Scientist: The target is a bacterial ferrous iron transporter FeoA-like domain-containing protein.

Its sequence is: MKKSNITAEKQLLLKKLSMANSGDEGRIVSVHGDNRFLSRITSMGLTIGSAINVIQNENKRPILVHARDTMIAINRKECEKILLEVMEK

The starting minibinder is: SEEEKEIRRKIAREIKESAFKLGKRLGIPFKKVIFSEAVKKLPPEELLEFAKALQEYVEDFEN

Predicted complex (target, then binder):
């Protein structure tokens, strides 16, 4: 049982951006897709290591995120290809 | 069609306005709102549902 002996409040979960909840804070750990998709995601400022705040994710709709100085609306199928490391709340 | 393009543009403007309001309510500074290419090409009814969901979220913070 151990526990992290550091503190129990710091726990990281891996989830697709499509499965993230409104309010989640995390960072991108991988992006999968063809070169055109990868280029488009990068041009919006979303790269491995980027900090992401999920502003709203509600069924069937695009997902609104905040990264650096930009709010970005991303299609759900695109978000299925983006893996986040998110702090457990 | 040209009517559809105009409708999309109007809805996109509403989405951007709601995003700015959300940033204000959440205390998150940012300078711009952008859409992925796939979002730009969504049917107007899907964009409208997105706009409505964002507006409802904004209203939750105002009340």

Colleague: All structures and binding changes here are computed predictions, not measurements.

Scientist: The first trial changes binder Leu26 to Tyr, Ile28 to Phe and Glu37 to Asp. The original residues touch target Ile55, His66 and Arg40, respectively. What happens?

Colleague: The modelled interaction gets weaker, so the starting design remains the reference. Those contacts persist, Phe28 also reaches target Asn53 and Ile55, and Asp37 forms a salt bridge with Arg40. Losses elsewhere, including binder Glu49's salt bridge to target Arg61, may offset the gains.

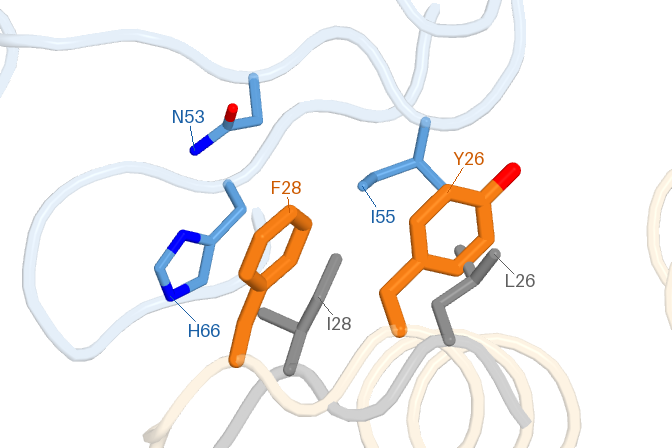
Binder Ile28 to Phe and Leu26 to Tyr, with old side chains gray, new ones orange, and target Asn53, Ile55 and His66 blue. Dashes in these pictures mark polar contacts in a single prediction; the discussion ignores those that don't recur across predictions.

Scientist: What about Pro29 to Lys, Leu42 to Met and Tyr57 to Arg? Pro29's backbone hydrogen-bonds to target His66, while Leu42 and Tyr57 rest against target Pro62 and Gln56.

Colleague: Predicted affinity increases, and this becomes the reference. Lys29 and Met42 keep the old contacts, while Arg57 hydrogen-bonds to target Gln56 and the Ile55 backbone. Its long, hydrogen-donating side chain plausibly suits these polar groups, although binder Ala53 loses its backbone bond to Gln56 and no substitution is tested alone.

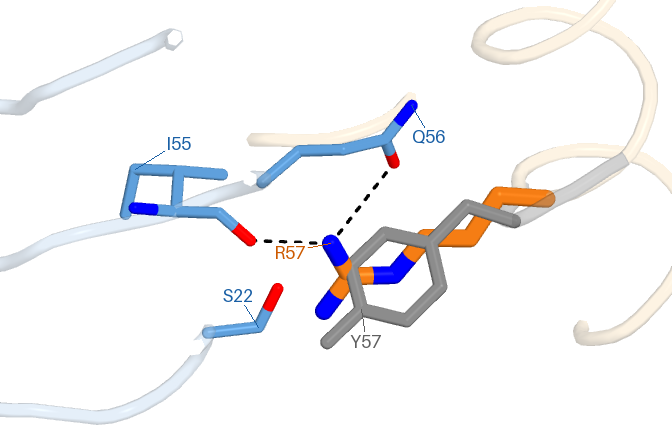
Binder Tyr57 to Arg beside target Ser22, Ile55 and Gln56.

Scientist: Next come Phe30 to Tyr, Glu49 to Arg and Ala53 to Met. Phe30, in a loop, touches target Asp69 and Met71, and the others contact target Arg61 from the third helix.

Colleague: That design is a poorer predicted binder. Tyr30 adds target Thr70, and Met53 adds target Gln56 and Glu58. Arg49 keeps a backbone hydrogen bond to Arg61 but brings like charges together, so repulsion may contribute.

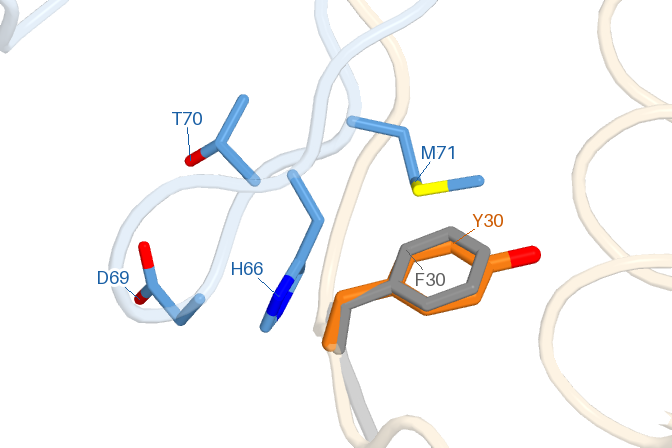
Binder Phe30 to Tyr near target His66, Asp69, Thr70 and Met71.

Scientist: And Ile28 to Val, Glu37 to Lys and Phe50 to Arg? Ile28 meets target His66, Glu37 meets target Arg40, and Phe50 covers target Pro62 and Ala73.

Colleague: It comes out far behind in the prediction, with no reliable placement on the target. I can only infer that Arg50 puts charge on a nonpolar patch and Lys37 faces an already positive Arg40.

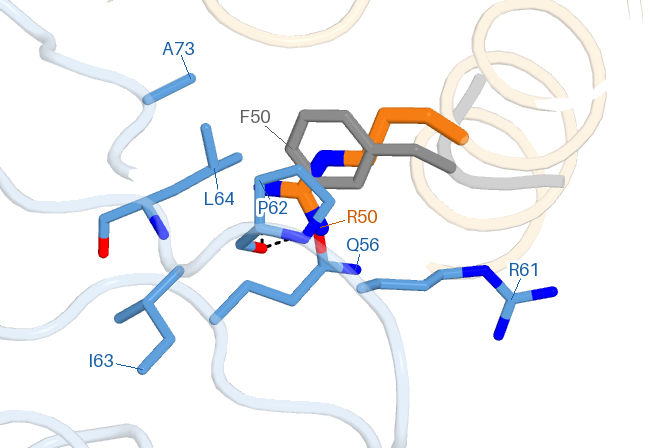
Binder Phe50 to Arg with target Arg61, Pro62, Leu64 and Ala73.

Scientist: Suppose we take Phe30 to Tyr, Lys32 to Arg and Phe35 to Gln. Phe30 touches target Asp69 and Met71. In the binder's strand, Lys32 pairs with their backbones and touches target Thr70, while Phe35 meets target Ala73.

Colleague: Predicted affinity decreases sharply. The substituted positions keep their contacts, and Arg32 even adds a salt bridge to Asp69 and a hydrogen bond to Thr70. However, binder Val39 loses target Ala73 and binder Leu54 loses target Gln56. Looser packing may outweigh the polar gains.

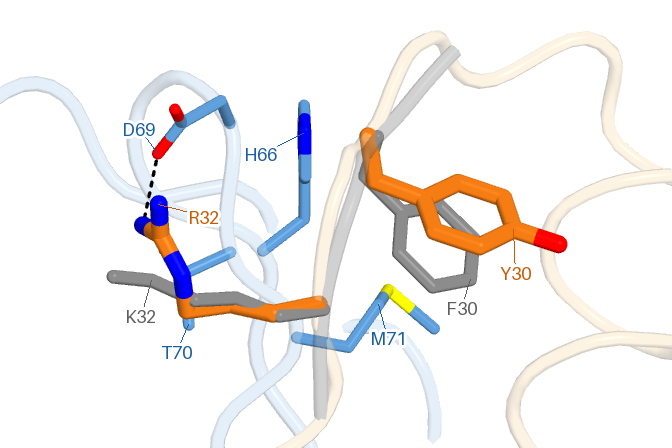
Binder Lys32 to Arg and Phe30 to Tyr alongside target Asp69, Thr70 and Met71.

Scientist: How do Leu26 to Phe, Lys32 to Leu and Glu37 to Asp fare? Leu26 grazes target Ile55, Lys32 runs along target Asp69 through Met71, and Glu37 touches target Arg40.

Colleague: The design is predicted to bind much more weakly. Its position on the target is too uncertain for contacts to explain why.

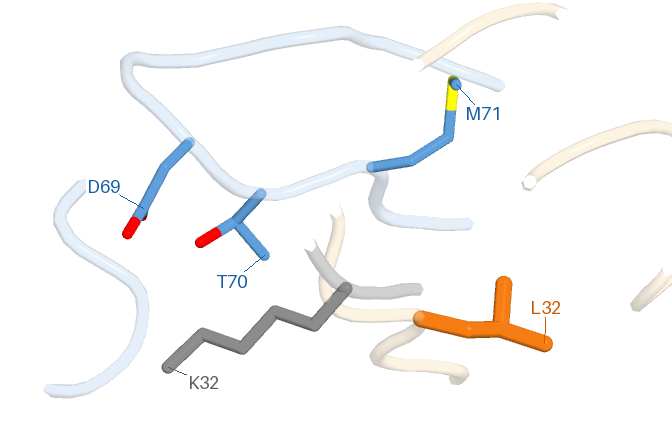
Binder Lys32 to Leu beside target Asp69, Thr70 and Met71.

Scientist: Another trial combines Leu22 to Lys, Phe30 to Tyr and Lys31 to Leu. Leu22 lies against target Ile55, Phe30 against target Asp69 and Met71, and Lys31 pairs with Asp69's backbone.

Colleague: The modelled interaction gets far weaker, and no dependable bound arrangement emerges. Placing a charged lysine beside nonpolar Ile55 could be costly, but that is conjecture.

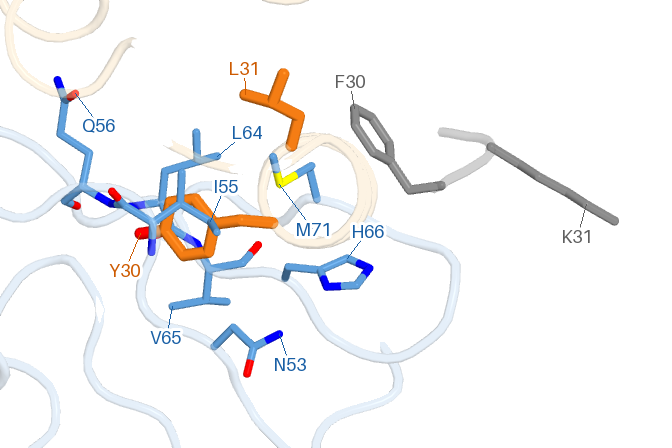
Binder Phe30 to Tyr and Lys31 to Leu, overlaid on the reference pose, with target Ile55, Leu64, His66 and Met71.

Scientist: What follows from Gly23 to Val, Glu37 to Asp and Leu54 to Gln? Gly23, in the first helix, just brushes target Met71. Glu37 and Leu54 contact target Arg40 and Gln56.

Colleague: This is a much poorer predicted binder. Val23 meets target Ile55 and Met71, and Asp37 forms a salt bridge with Arg40, but Gln54 hardly reaches the target. Binder Ile34 loses target Ile72, and binder Arg57 loses its bond to Ile55 while gaining a salt bridge to target Glu58. Added bulk at 23 or the missing leucine may disturb how the helices sit.

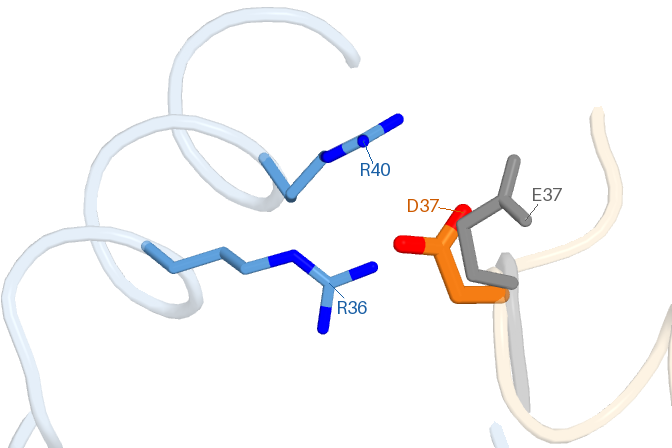
Binder Glu37 to Asp near target Arg36 and Arg40.

Scientist: Consider Lys32 to Tyr, Glu37 to Asn and Val39 to Ile. Lys32 pairs with target Asp69 and Met71. From the second helix, Glu37 touches target Arg40, and Val39 nestles among target Pro62, Ala73, Ile74 and Asn75.

Colleague: It comes out behind in the prediction. Tyr32 preserves the pairing and Ile39 keeps the same neighbours, but Asn37 only skims target Arg40 and Glu78, and binder Leu54 loses target Gln56. Removing the negative charge near Arg40 may be part of the cost.

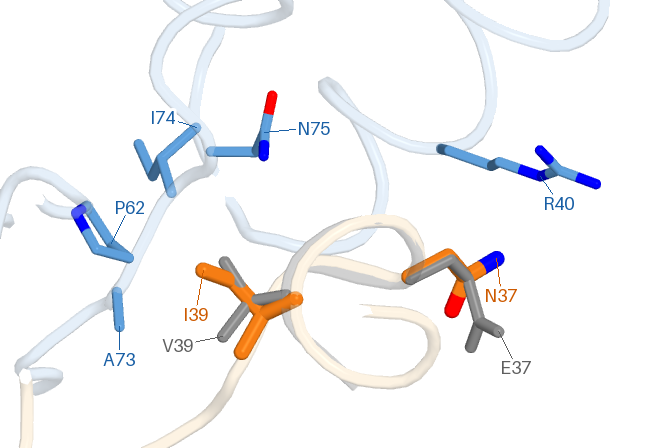
Binder Val39 to Ile and Glu37 to Asn with target Arg40, Pro62, Ala73, Ile74 and Asn75.

Scientist: And Gly23 to Ile, Phe30 to Tyr and Ala53 to Leu? Gly23 grazes target Met71, Phe30 touches target Asp69 and Met71, and Ala53 meets target Arg61.

Colleague: Predicted affinity decreases greatly. Ile23 now presses against Met71, while Tyr30 loses it and scarcely reaches Asp69. Leu53 contacts target Glu58 and Arg61. As with valine, a branched side chain at 23 may crowd the neighbouring loop.

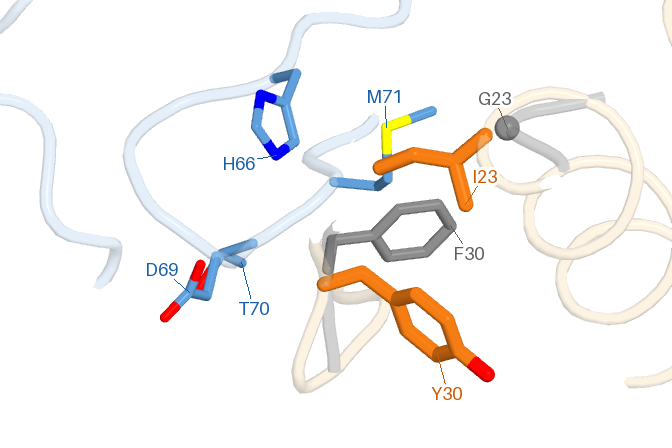
Binder Phe30 to Tyr and Gly23 to Ile near target His66, Asp69 and Met71.

Scientist: Now take Ser36 to Trp, Val39 to Tyr and Leu54 to Arg. Ser36 touches target Met44 and hydrogen-bonds to target Ala73 and Glu78. Val39 sits by target Pro62 and Ala73 through Asn75, and Leu54 by target Gln56.

Colleague: The modelled interaction gets much weaker, leaving no trustworthy complex to inspect. Large rings probably fit poorly where small residues sit so closely, and tryptophan lacks serine's hydroxyl, though Arg54 could also contribute.

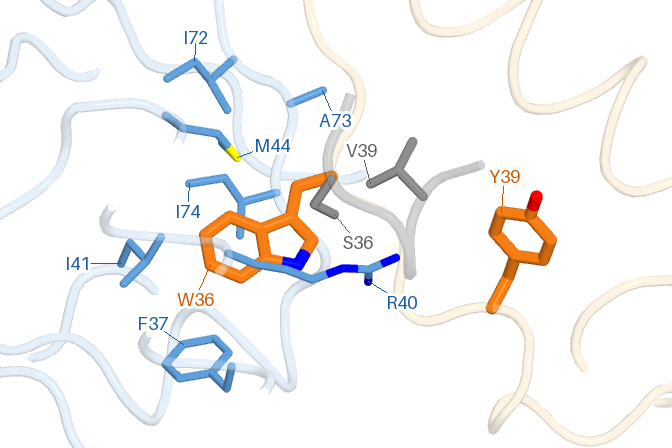
Binder Ser36 to Trp and Val39 to Tyr with target Arg40, Met44, Ala73 and Ile74.

Scientist: What about Phe30 to Arg, Phe35 to Tyr and Leu54 to Val? On the target, Phe30 contacts Asp69 and Met71, Phe35 contacts Ala73, and Leu54 contacts Gln56.

Colleague: That variant is predicted to bind far more weakly. Each new residue makes only glancing contact. Binder Lys32 and Arg57 also lose their hydrogen bonds to target Asp69 and Gln56, respectively, which suggests loosening across the interface.

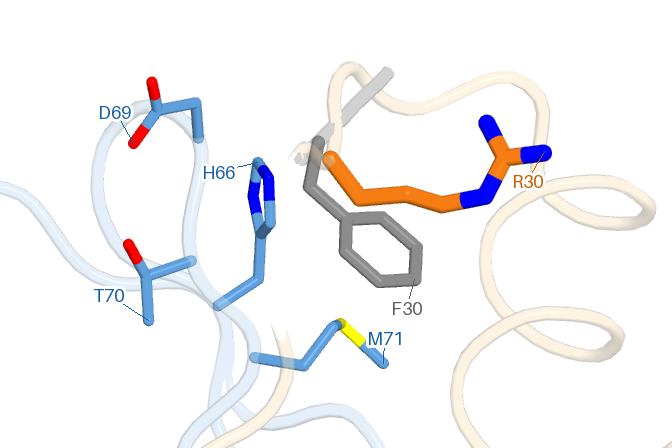
Binder Phe30 to Arg beside target His66, Asp69, Thr70 and Met71.

Scientist: Next are Phe30 to Pro, Ile34 to Lys and Phe35 to Leu. The phenylalanines have those same contacts. Ile34 touches target Met44, Thr70 and Ile72 and pairs with the backbones of target Met71 and Ala73.

Colleague: Predicted affinity is about unchanged, so the reference stays. Pro30 keeps Met71, and Leu35 brushes Met44 and Ala73. Lys34 loses Ile72 but retains the pairing and hydrogen-bonds to target Ser43's backbone. Its hydrocarbon stem may partly stand in for isoleucine against Met44 and Thr70.

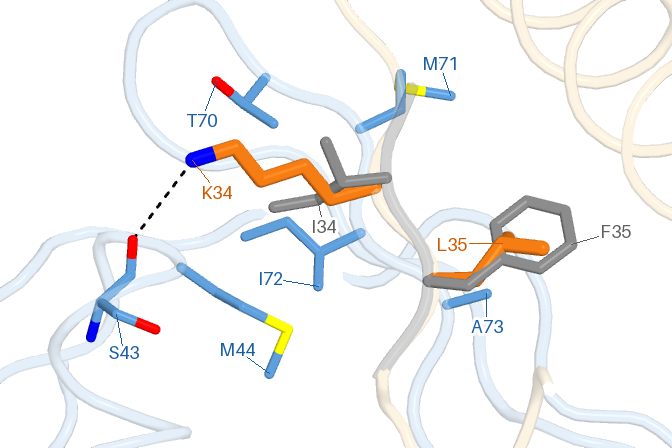
Binder Ile34 to Lys and Phe35 to Leu with target Ser43, Met44 and Thr70 through Ala73.

Scientist: How about Ala53 to Ser, Arg57 to His and Glu59 to Lys, all in the third helix? Ala53 touches target Arg61, Arg57 bonds to target Ile55 and Gln56, and Glu59 has no consistent target partner.

Colleague: It comes out roughly level in the prediction and is not carried forward. The Ile55 bond goes, but Ser53 and His57 both hydrogen-bond to Gln56, perhaps compensating. Lys59 makes no lasting contact either.

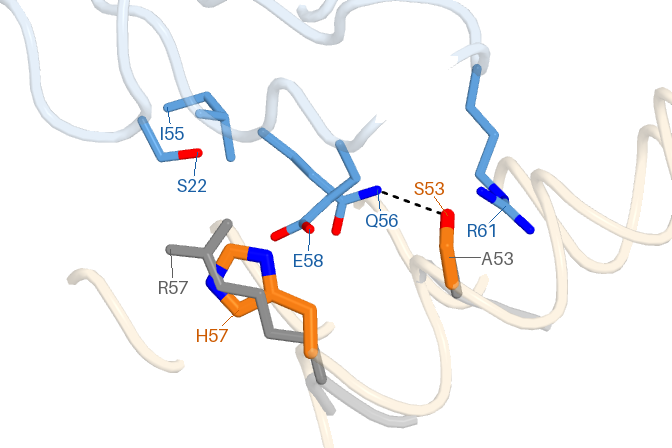
Binder Arg57 to His and Ala53 to Ser near target Ile55, Gln56 and Arg61.

Scientist: And Leu22 to Ile, Phe30 to Ala and Ala38 to Gly? Leu22 meets target Ile55, Phe30 meets target Asp69 and Met71, and Ala38 meets target Asn75 and Glu78.

Colleague: The design is predicted to bind more tightly and becomes the reference. Ile22 only grazes target Ile55 and Gln56, Ala30 keeps Met71, and Gly38's backbone hydrogen-bonds to Glu78. Binder Ala19 and Ile28 gain target Leu64 and Ile55, and binder Ser36 adds a bond to target Ala73's backbone, although binder Lys32 loses its bond to Asp69. Smaller side chains may let the binder settle closer, but the credit belongs to the combination.

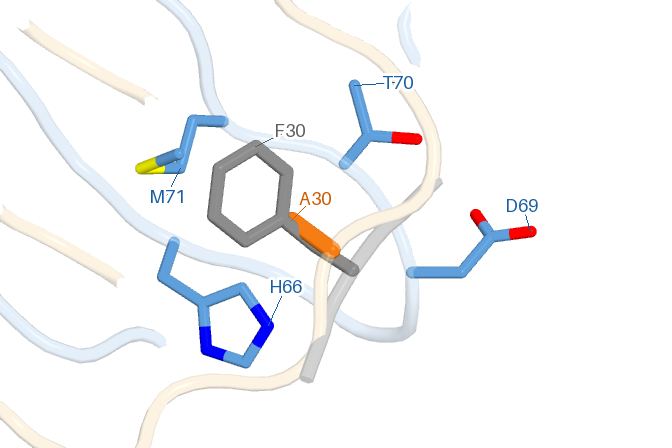
Binder Phe30 to Ala beside target His66, Asp69, Thr70 and Met71.

Scientist: What happens with Phe20 to Asn, Ala30 to Leu and Glu49 to Pro? Ala30 rests on target Met71, Phe20 brushes it, and Glu49 lightly touches target Arg61.

Colleague: The modelled interaction stays about as strong, and the reference holds. Asn20 has no stable target contact, Leu30 spans target Thr70 and Met71, and Pro49's backbone hydrogen-bonds to Arg61. Binder Phe50 and Leu54 gain target Arg61 and Leu64, while binder Ile28 loses target Ile55. These changes may cancel out.

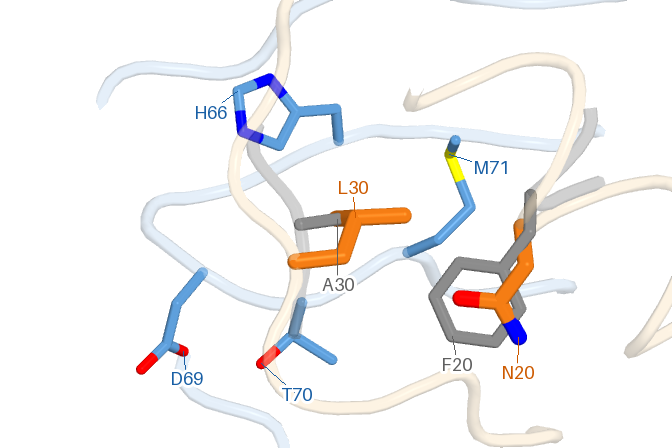
Binder Ala30 to Leu and Phe20 to Asn near target His66, Thr70 and Met71.

Scientist: Which design is best overall?

Colleague: The one carrying Pro29 to Lys, Leu42 to Met and Tyr57 to Arg, followed by Leu22 to Ile, Phe30 to Ala and Ala38 to Gly. It is a better predicted binder than the start, with a confidently modelled interface.

Its sequence is: SEEEKEIRRKIAREIKESAFKIGKRLGIKAKKVIFSEGVKKMPPEELLEFAKALQERVEDFEN

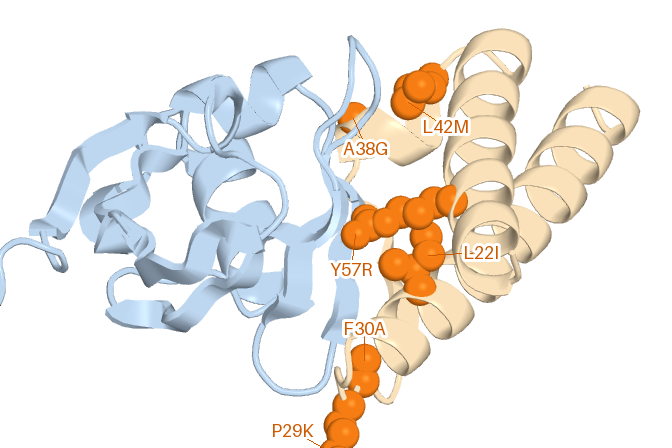
The final complex, with the target pale blue, the binder pale orange and side chains that differ from the start as orange spheres.

Scientist: So what does this target want from a binder?

Colleague: The predictions favor backbone pairing from binder Lys31 through Ser36 with target Asp69, Met71 and Ala73. Around it, they favor nonpolar binder residues: Val33 against Met71, Phe35 against Ala73, and Val39 and Phe50 over target Pro62 and Ala73. Small Ser36 and Gly38 suit target Glu78, Glu37 complements target Arg40, and a hydrogen-bonding residue at binder position 57 suits target Gln56. Binder position 30 accommodates alanine, proline or leucine against Met71, and position 34 tolerates lysine as well as isoleucine.

On the binder, the predictions disfavor tyrosine or arginine at 30, added bulk at 23 or 53, large rings at 36 and 39, positive charge at 37, 49 or 50, and every tested replacement of Lys32, Glu37 or Leu54. Since all substitutions come in groups, these preferences are inferences. Overall, the predictions favor preserving the paired strand and its surrounding packing over adding salt bridges or larger side chains.